The target is a DUF1330 domain-containing protein from Pseudomonadota.

Target sequence: MAAYLVAICQVTNPNENFKKYAVESAKLMHAHGGEYIVRGAAHEVLKGDALQGKVAIISQFPDMDALQGFVTDEQYVNEVAPLREGTGIYDFACYEAAPPMP

Starting minibinder: SEEEIARELFSEASFYVAYDYDEDDEESFEKVYEAIKNRFTLEELLIVIDVAREGGFKELYEVISRVYERMKKEQQ

Structure prediction before any mutation:
């Protein structure tokens, strides 16, 4: 059952570390079977302020074990994730796929 | 506000460049170009260029300027 890592982001300081974070996090995410299915600005904010001016990144993984493997990966935790410090505002959560329609 | 809009545009463009552009892979520019041209007007790109220039964000400035010039030529 697919799992989804959902991030709502706003970069404020796209420095060299932010670039490295983007490149290296993508490599590790792909190595754990993940794929970006949404990565960009909202086409339109329909209601509320929380998503205004934010980028959404939704990454699909084969299952929750793969997603958890990525977010707990020692290289990710110790070397890649710290690169985003001071570069922006990031909110992350992981979700399971919705139940199939009856 | 005008400043808030500029920050939002800057943030959005920064993500496309950081995630899609690789200076060692010219095909990556085509990916960035397609993403940017579908999301930004020429006027909005000028705002991003100004913010990137003033902030010293060299790669962003260069890539977005290149996108701007190509879009302008294609739109005549």
């Amino acid at each position: 059952m697919a799992a989804y890592l959902v991030a709502i982001c706003q970069v404020t300081n796209p420095n060299e570390n932010f670039k490295k974070y983007a490149v290296e996090s993508a490599k590790l995410m792909h190595a754990h079977g993940g794929e970006y299915i949404v990565r960009g600005a909202a086409h339109e904010v329909l209601k509320g302020d929380a998503l205004q001016g934010k980028v959404a990144i939704i990454s699909q993984f084969p299952d929750m074990d793969a997603l958890q493997g990525f977010v707990t990966d020692e290289q990710y935790v110790n070397e890649v994730a710290p690169l985003r410090e001071g570069t922006g505002i990031y909110d992350f959560a992981c979700y399971e796929a919705a139940p199939p329609m009856p | 506000s005008e400043e808030e809009i500029a920050r939002e545009l800057f943030s959005e463009a920064s993500f496309y460049v950081a995630y899609d552009y690789d200076e060692d892979d010219e095909e990556s520019f085509e990916k960035v170009y397609e993403a940017i041209k579908n999301r930004f007007t020429l006027e909005e790109l000028l705002i991003v260029i100004d913010v990137a220039r003033e902030g010293g964000f060299k790669e962003l400035y260069e890539v977005i300027s290149r996108v701007y010039e190509r879009m302008k030529k294609e739109q005549q």

All structures and binding effects here are computed, and it would take experiments to confirm them.

## Step 1: Lys31→Leu

Binder Lys31, on helix 2, sits near target Arg39, putting two positive charges close together. When Lys31→Leu is introduced into the starting design, predicted binding holds steady.

Leucine makes no lasting contact with the target. Removing the charge gains nothing evident, so the repulsion is probably weak to begin with. The starting design remains the incumbent, meaning the best design so far.

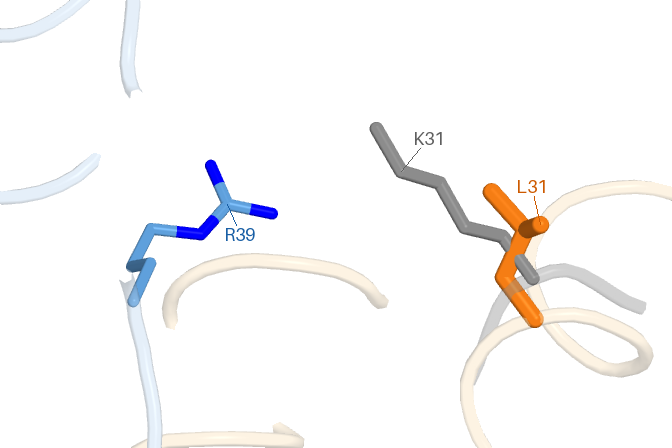
Lys31→Leu near target Arg39, with the old side chain in gray, the new one in orange and the target in blue. The close-ups each come from a single predicted structure, whose polar contacts are dashed; a bond that most other predictions lack is treated as absent in the text.

## Step 2: Tyr19→Gln

Binder Tyr19, on helix 1, rests against target Ala22, Tyr36, Arg39 and Ile57. With Tyr19→Gln included, the binder is expected to track the incumbent closely.

Glutamine still lies against target Ala22 and Tyr36, and it hydrogen-bonds to Tyr36, Arg39 and the Ala22 backbone. Contacts also shift along the rest of helix 1. The new polar bonds may roughly compensate for the lost ring, but the change is not kept.

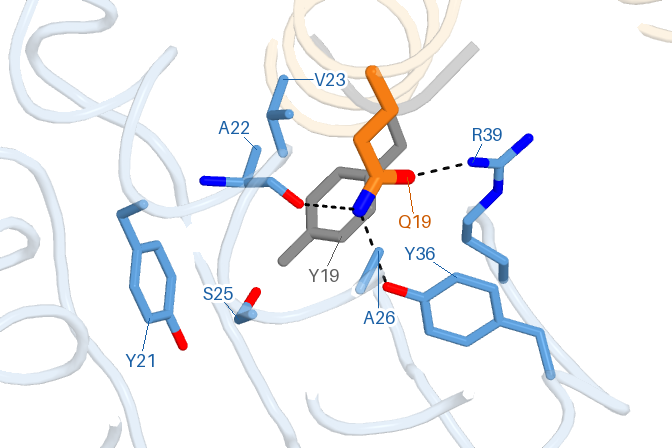
Tyr19→Gln among target residues including Ala22, Tyr36 and Arg39.

## Step 3: Arg39→Glu

The binder's own Arg39, in a loop, touches target Ala41 and hydrogen-bonds to the backbone of target Ala42. Per the model, Arg39→Glu probably leaves recognition of the target intact.

Glutamate only grazes target Ala42 and His43. Since both the charge reversal and the lost hydrogen bond are tolerated, this contact seems to contribute little. The incumbent keeps its arginine.

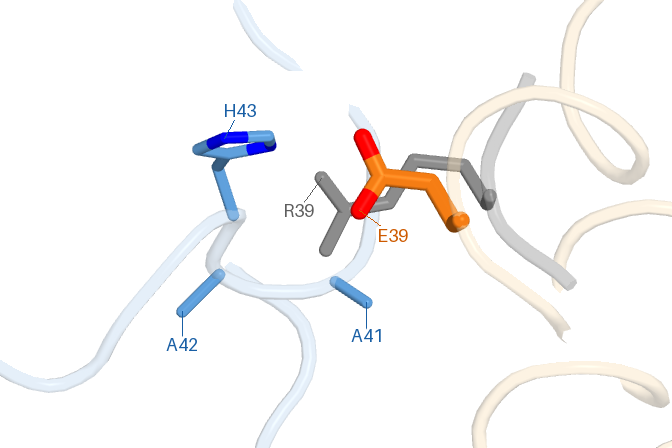
Binder Arg39→Glu beside target Ala41, Ala42 and His43.

## Step 4: Ile5→Arg

Binder Ile5 lies early in helix 1 and has no persistent contact with the target. When Ile5→Arg goes into the incumbent, predicted binding improves.

Arginine has no stable partner on the target either. Elsewhere, binder Ser14 now meets target Val11, while binder Tyr16 loses its contact with target Gly40 and its hydrogen bond to the Ala41 backbone. These shifts do not clearly explain the gain. Arg5 is carried forward.

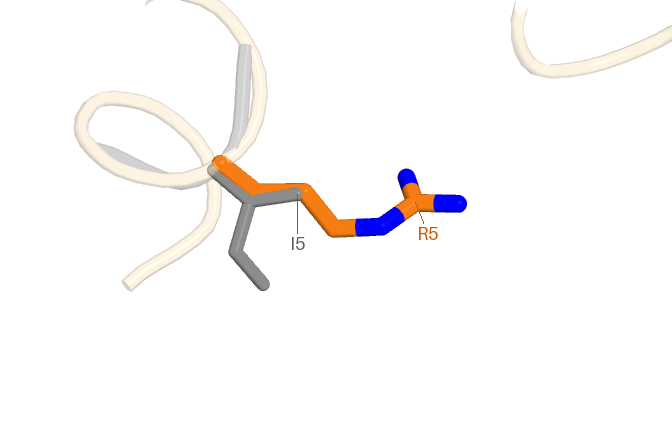
Ile5→Arg, with no target residue near enough to show.

## Step 5: Phe57→Lys

Binder Phe57 sits in a loop and lies against target Asn13 and Pro14. As long as Phe57→Lys is included, the binder is predicted to underperform the incumbent.

Lysine still touches target Pro14 and hydrogen-bonds to Asn13. Binder Tyr16 regains its earlier contacts, and binder Arg39 loses its bond to the target backbone. Aromatic rings pack well against proline, and a flexible, charged chain is probably a poor substitute. Phe57 stays.

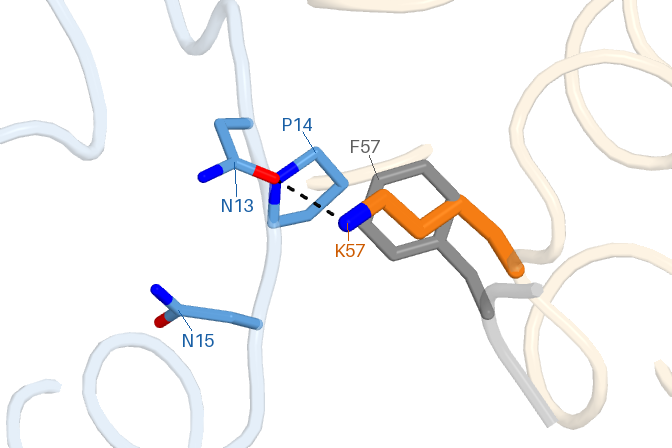
Phe57→Lys next to target Asn13, Pro14 and Asn15.

## Step 6: Glu27→Asp

Binder Glu27, on helix 2, makes no sustained contact with the target. According to the model, shortening it to aspartate probably leaves recognition unaffected.

Aspartate also stays clear of the target. A neutral result makes sense for a change that preserves charge away from the interface, and the incumbent stands.

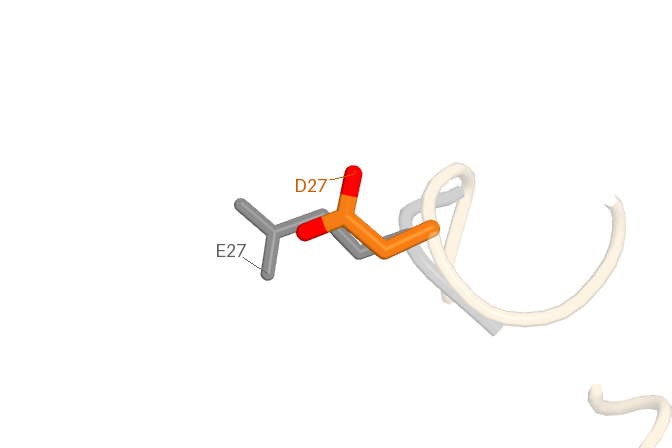
Glu27→Asp, with no target residue close enough to appear.

## Step 7: Tyr21→Met

Binder Tyr21, in the loop after helix 1, hydrogen-bonds through its backbone to target Lys19. When Tyr21→Met is introduced, computed binding declines.

The backbone bond survives. Binder Ser14 loses touch with target Val11, and binder Tyr16 returns to target Gly40 and Ala41, reversing the shifts from step 4. Tyrosine might help position the loop or helix, but the direct contacts do not account for the loss. The change is dropped.

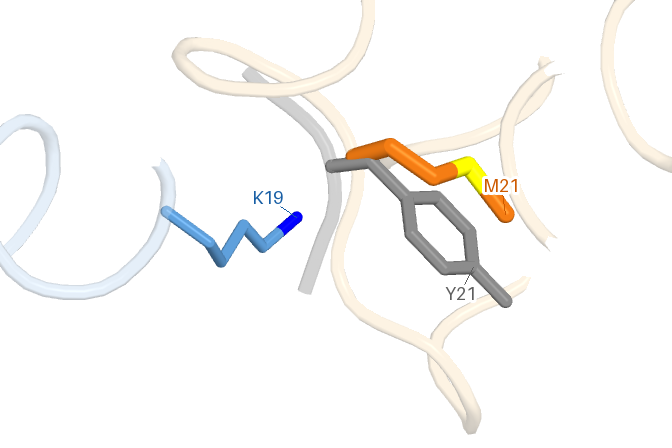
Binder Tyr21→Met beside target Lys19.

## Step 8: Phe10→Leu

Binder Phe10, on helix 1, leans on target Pro14. With Phe10→Leu in place, the binder is expected to outbind the incumbent.

Leucine keeps the proline contact, although binder Glu8 loses its hydrogen bond to target Gln52 and binder Ser14 parts from target Val11. The smaller hydrophobic side chain may fit more comfortably here, though the contacts alone do not establish that. Leu10 joins Arg5 in the incumbent.

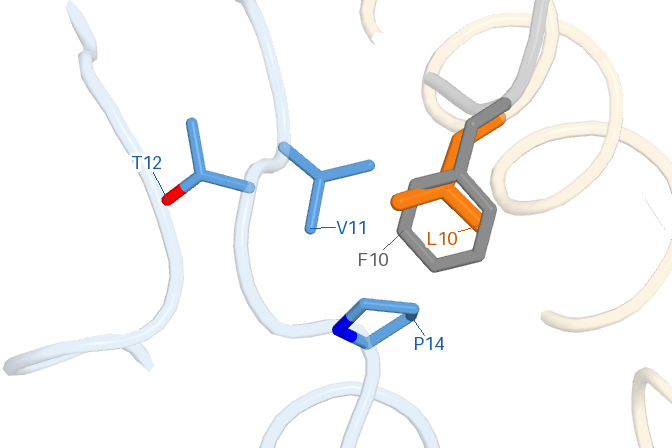
Phe10→Leu with target Val11, Thr12 and Pro14.

## Step 9: Tyr19→Val

Binder Tyr19 still spans target Ala22, Tyr36, Arg39 and Ile57. Per the model, Tyr19→Val probably impairs recognition severely.

Valine reaches only target Arg39. Binder Phe15 also picks up that arginine while losing target Cys9, Val11 and Phe18, and binder Tyr16 regains target Gly40 and Ala41. Since glutamine is tolerated in step 2, the likely requirement is enough length to reach target Ala22 and Tyr36, perhaps with a polar tip. Tyr19 is retained.

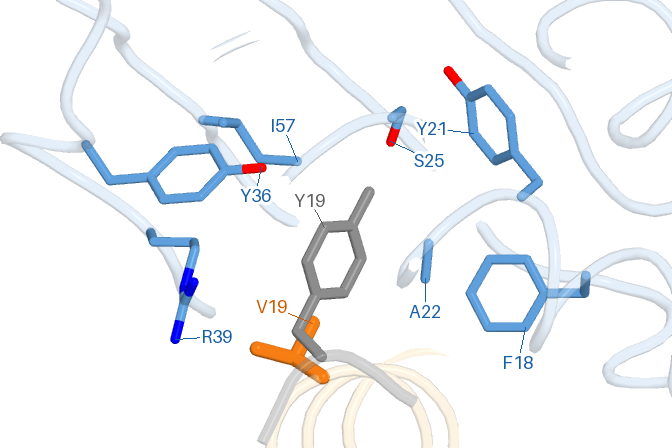
Tyr19→Val among target residues including Ala22, Tyr36, Arg39 and Ile57.

## Step 10: Phe57→Ile

The ring of binder Phe57 covers target Asn13 and Pro14. When Phe57→Ile enters the incumbent, modelled binding weakens.

Isoleucine holds on to target Pro14 but loses Asn13. Taken with the lysine result, this suggests that hydrophobicity alone is insufficient and that the broad, flat ring matters. The incumbent is unchanged.

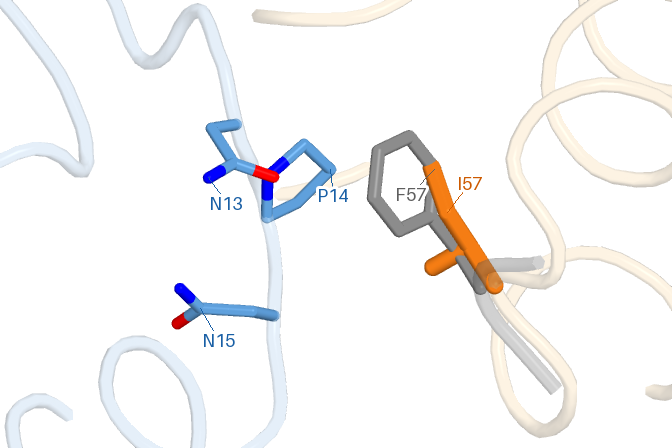
Binder Phe57→Ile facing target Asn13, Pro14 and Asn15.

## Step 11: Phe15→Val

Binder Phe15, on helix 1, contacts a hydrophobic patch formed by target Cys9, Val11, Phe18, Val55 and Ile57. As long as it carries Phe15→Val, the binder is predicted to bind better than the incumbent.

Valine touches only target Val55, so the gain comes despite reduced contact. One possibility is that the bulky ring crowds the patch and valine lets the helix settle more easily. This also suggests that the lost Phe15 contacts are not the main problem in step 9. Val15 is carried forward with Arg5 and Leu10.

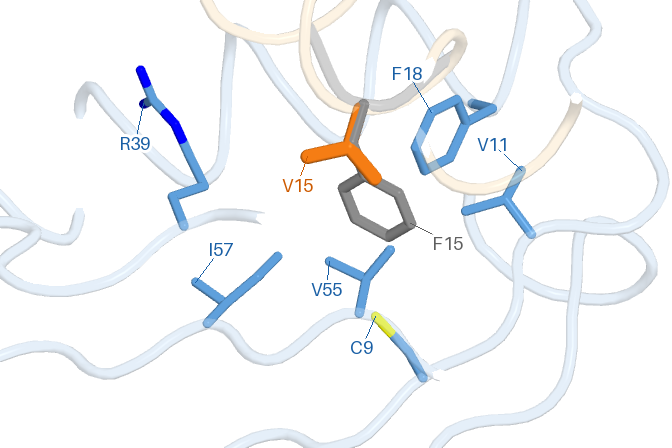
Phe15→Val with target Cys9, Val11, Phe18, Arg39, Val55 and Ile57.

## Step 12: Phe57→Ser

In the updated incumbent, binder Phe57 still rests on target Asn13 and Pro14. The model indicates that Phe57→Ser probably harms recognition.

Serine scarcely reaches target Pro14, and a new contact between binder Leu60 and that proline does not make up the difference. As with lysine and isoleucine, the missing aromatic surface is the likely cause. Phenylalanine remains.

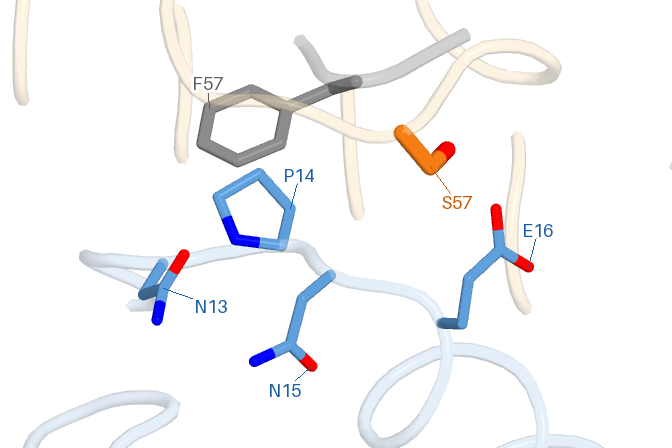
Phe57→Ser near target Asn13, Pro14, Asn15 and Glu16.

## Step 13: Arg7→Ser

Binder Arg7, on helix 1, only brushes target Gln10 and Val11. When Arg7→Ser is introduced, predicted binding stays about level.

Serine makes similarly faint contact with the same residues. The long, charged side chain apparently adds little at this edge of the interface, and the change is not adopted.

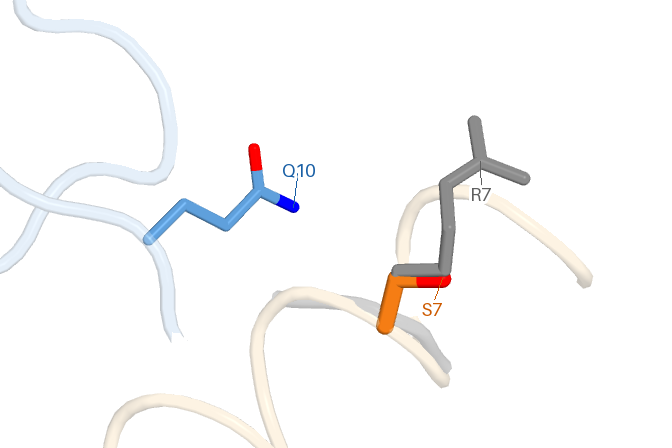
Arg7→Ser beside target Gln10.

## Step 14: Ser11→Glu

Binder Ser11, on helix 1, nestles against target Gln10 and Val11 and hydrogen-bonds to the Val11 backbone. With Ser11→Glu included, the binder is expected to fall short of the incumbent.

Glutamate preserves those interactions and also reaches target Val55, so lost contacts are not the explanation. More likely, it is costly to fit a larger, charged group against these valines and strip away its water. Ser11 stays.

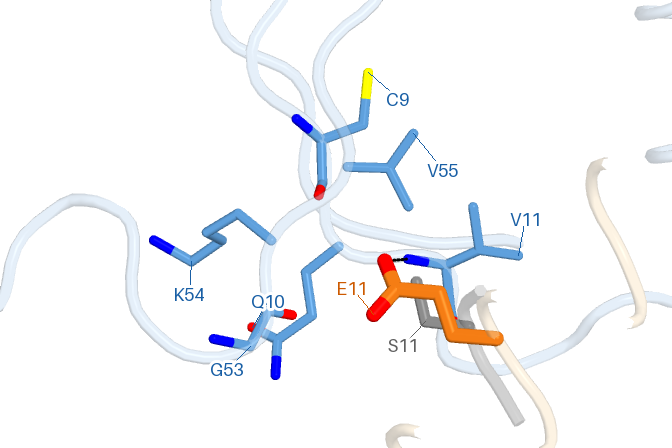
Ser11→Glu among target residues including Gln10, Val11 and Val55.

## Step 15: Asp20→Asn

Binder Asp20, at the end of helix 1, forms a salt bridge with target Arg39. Per the model, Asp20→Asn probably preserves recognition.

Asparagine hydrogen-bonds to the same arginine. Binder Tyr16 gains a bond to the backbone of target Ala41, while binder Val17 loses its backbone bond to target Lys19. A neutral polar partner seems to serve about as well as a charged one. The incumbent keeps Asp20.

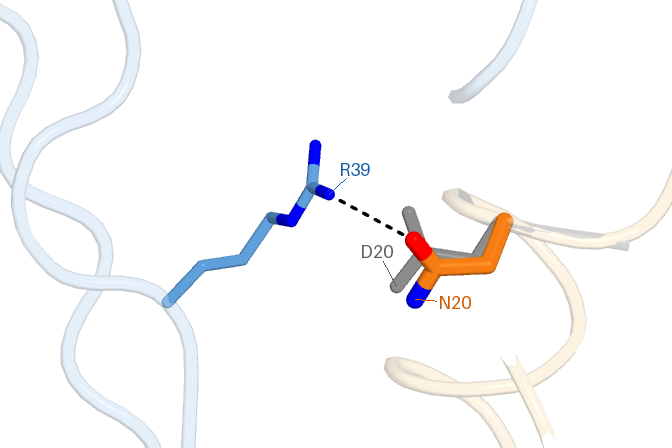
Asp20→Asn next to target Arg39.

## Step 16: Arg7→Ala

Binder Arg7 has only glancing contact with target Gln10 and Val11. When Arg7→Ala is made in the incumbent, computed binding is essentially unchanged.

Alanine skims the same residues. It favors helices more than serine does, yet neither brings a gain, so this position appears permissive. Arg7 is left in place.

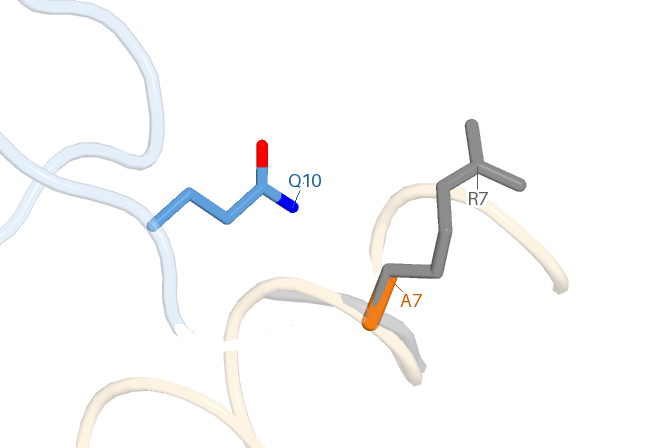
Arg7→Ala near target Gln10.

## Step 17: Tyr16→Ile

Binder Tyr16, on helix 1, lightly touches target Arg39, Gly40 and Ala41 in the incumbent. As long as Tyr16→Ile is included, the binder is predicted to roughly match the incumbent.

Isoleucine has no consistent target contact. The tyrosine's interactions come and go across earlier steps, which also points to a minor role. The change is not kept.

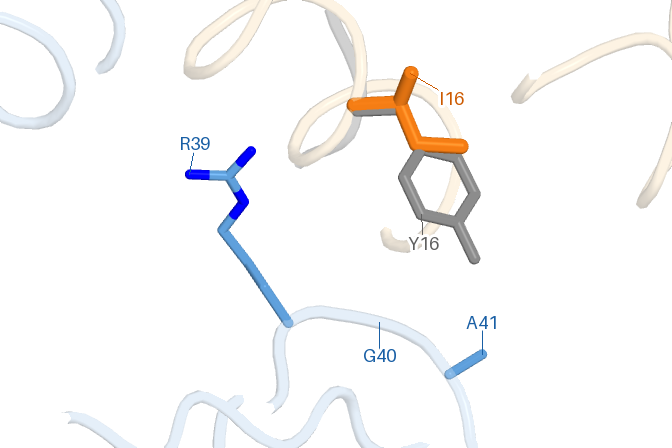
Tyr16→Ile alongside target Arg39, Gly40 and Ala41.

## What this target wants

The best design overall combines Ile5→Arg, Phe10→Leu and Phe15→Val. It is predicted to bind far better than the starting design, and its interface is modelled with confidence.

Final sequence: SEEERARELLSEASVYVAYDYDEDDEESFEKVYEAIKNRFTLEELLIVIDVAREGGFKELYEVISRVYERMKKEQQ

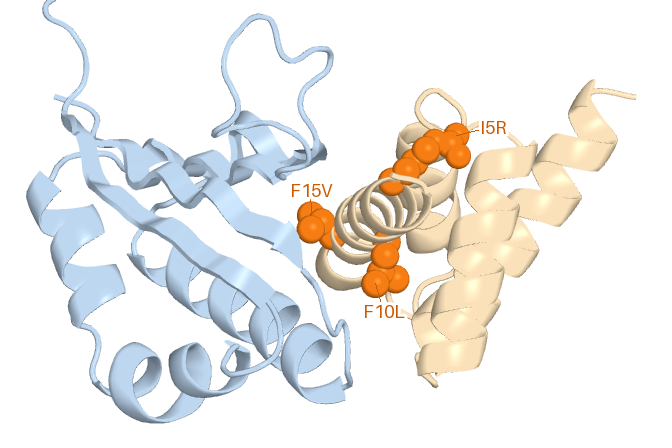
The final complex, with the target in pale blue, the binder in pale orange and the side chains that differ from the start as orange spheres.

The predictions favor an interface carried by binder helix 1, with modestly sized side chains along its middle. Leucine at position 10 suits target Pro14, and valine at 15 suits target Val55, each better than phenylalanine. Position 11 does better with small, neutral serine than with glutamate against target Val11. Arginine is favored over isoleucine at position 5, for no reason evident from the contacts.

Larger side chains are favored at binder positions 19 and 57. Position 19 appears to need the reach of tyrosine or glutamine toward target Ala22 and Tyr36, and position 57 does best with phenylalanine over target Asn13 and Pro14. Around these, target Arg39 accepts aspartate or asparagine at binder position 20. Target Lys19 is held by the backbones of binder Val17, Ala18 and Tyr21 and by a salt bridge from binder Glu59, whose contribution is untested.

Binder positions 7, 16, 27, 31 and 39 tolerate the changes tried. The predictions argue against glutamate at 11, methionine at 21, giving up the ring at 57 and, most strongly, a short, branched residue such as valine at 19.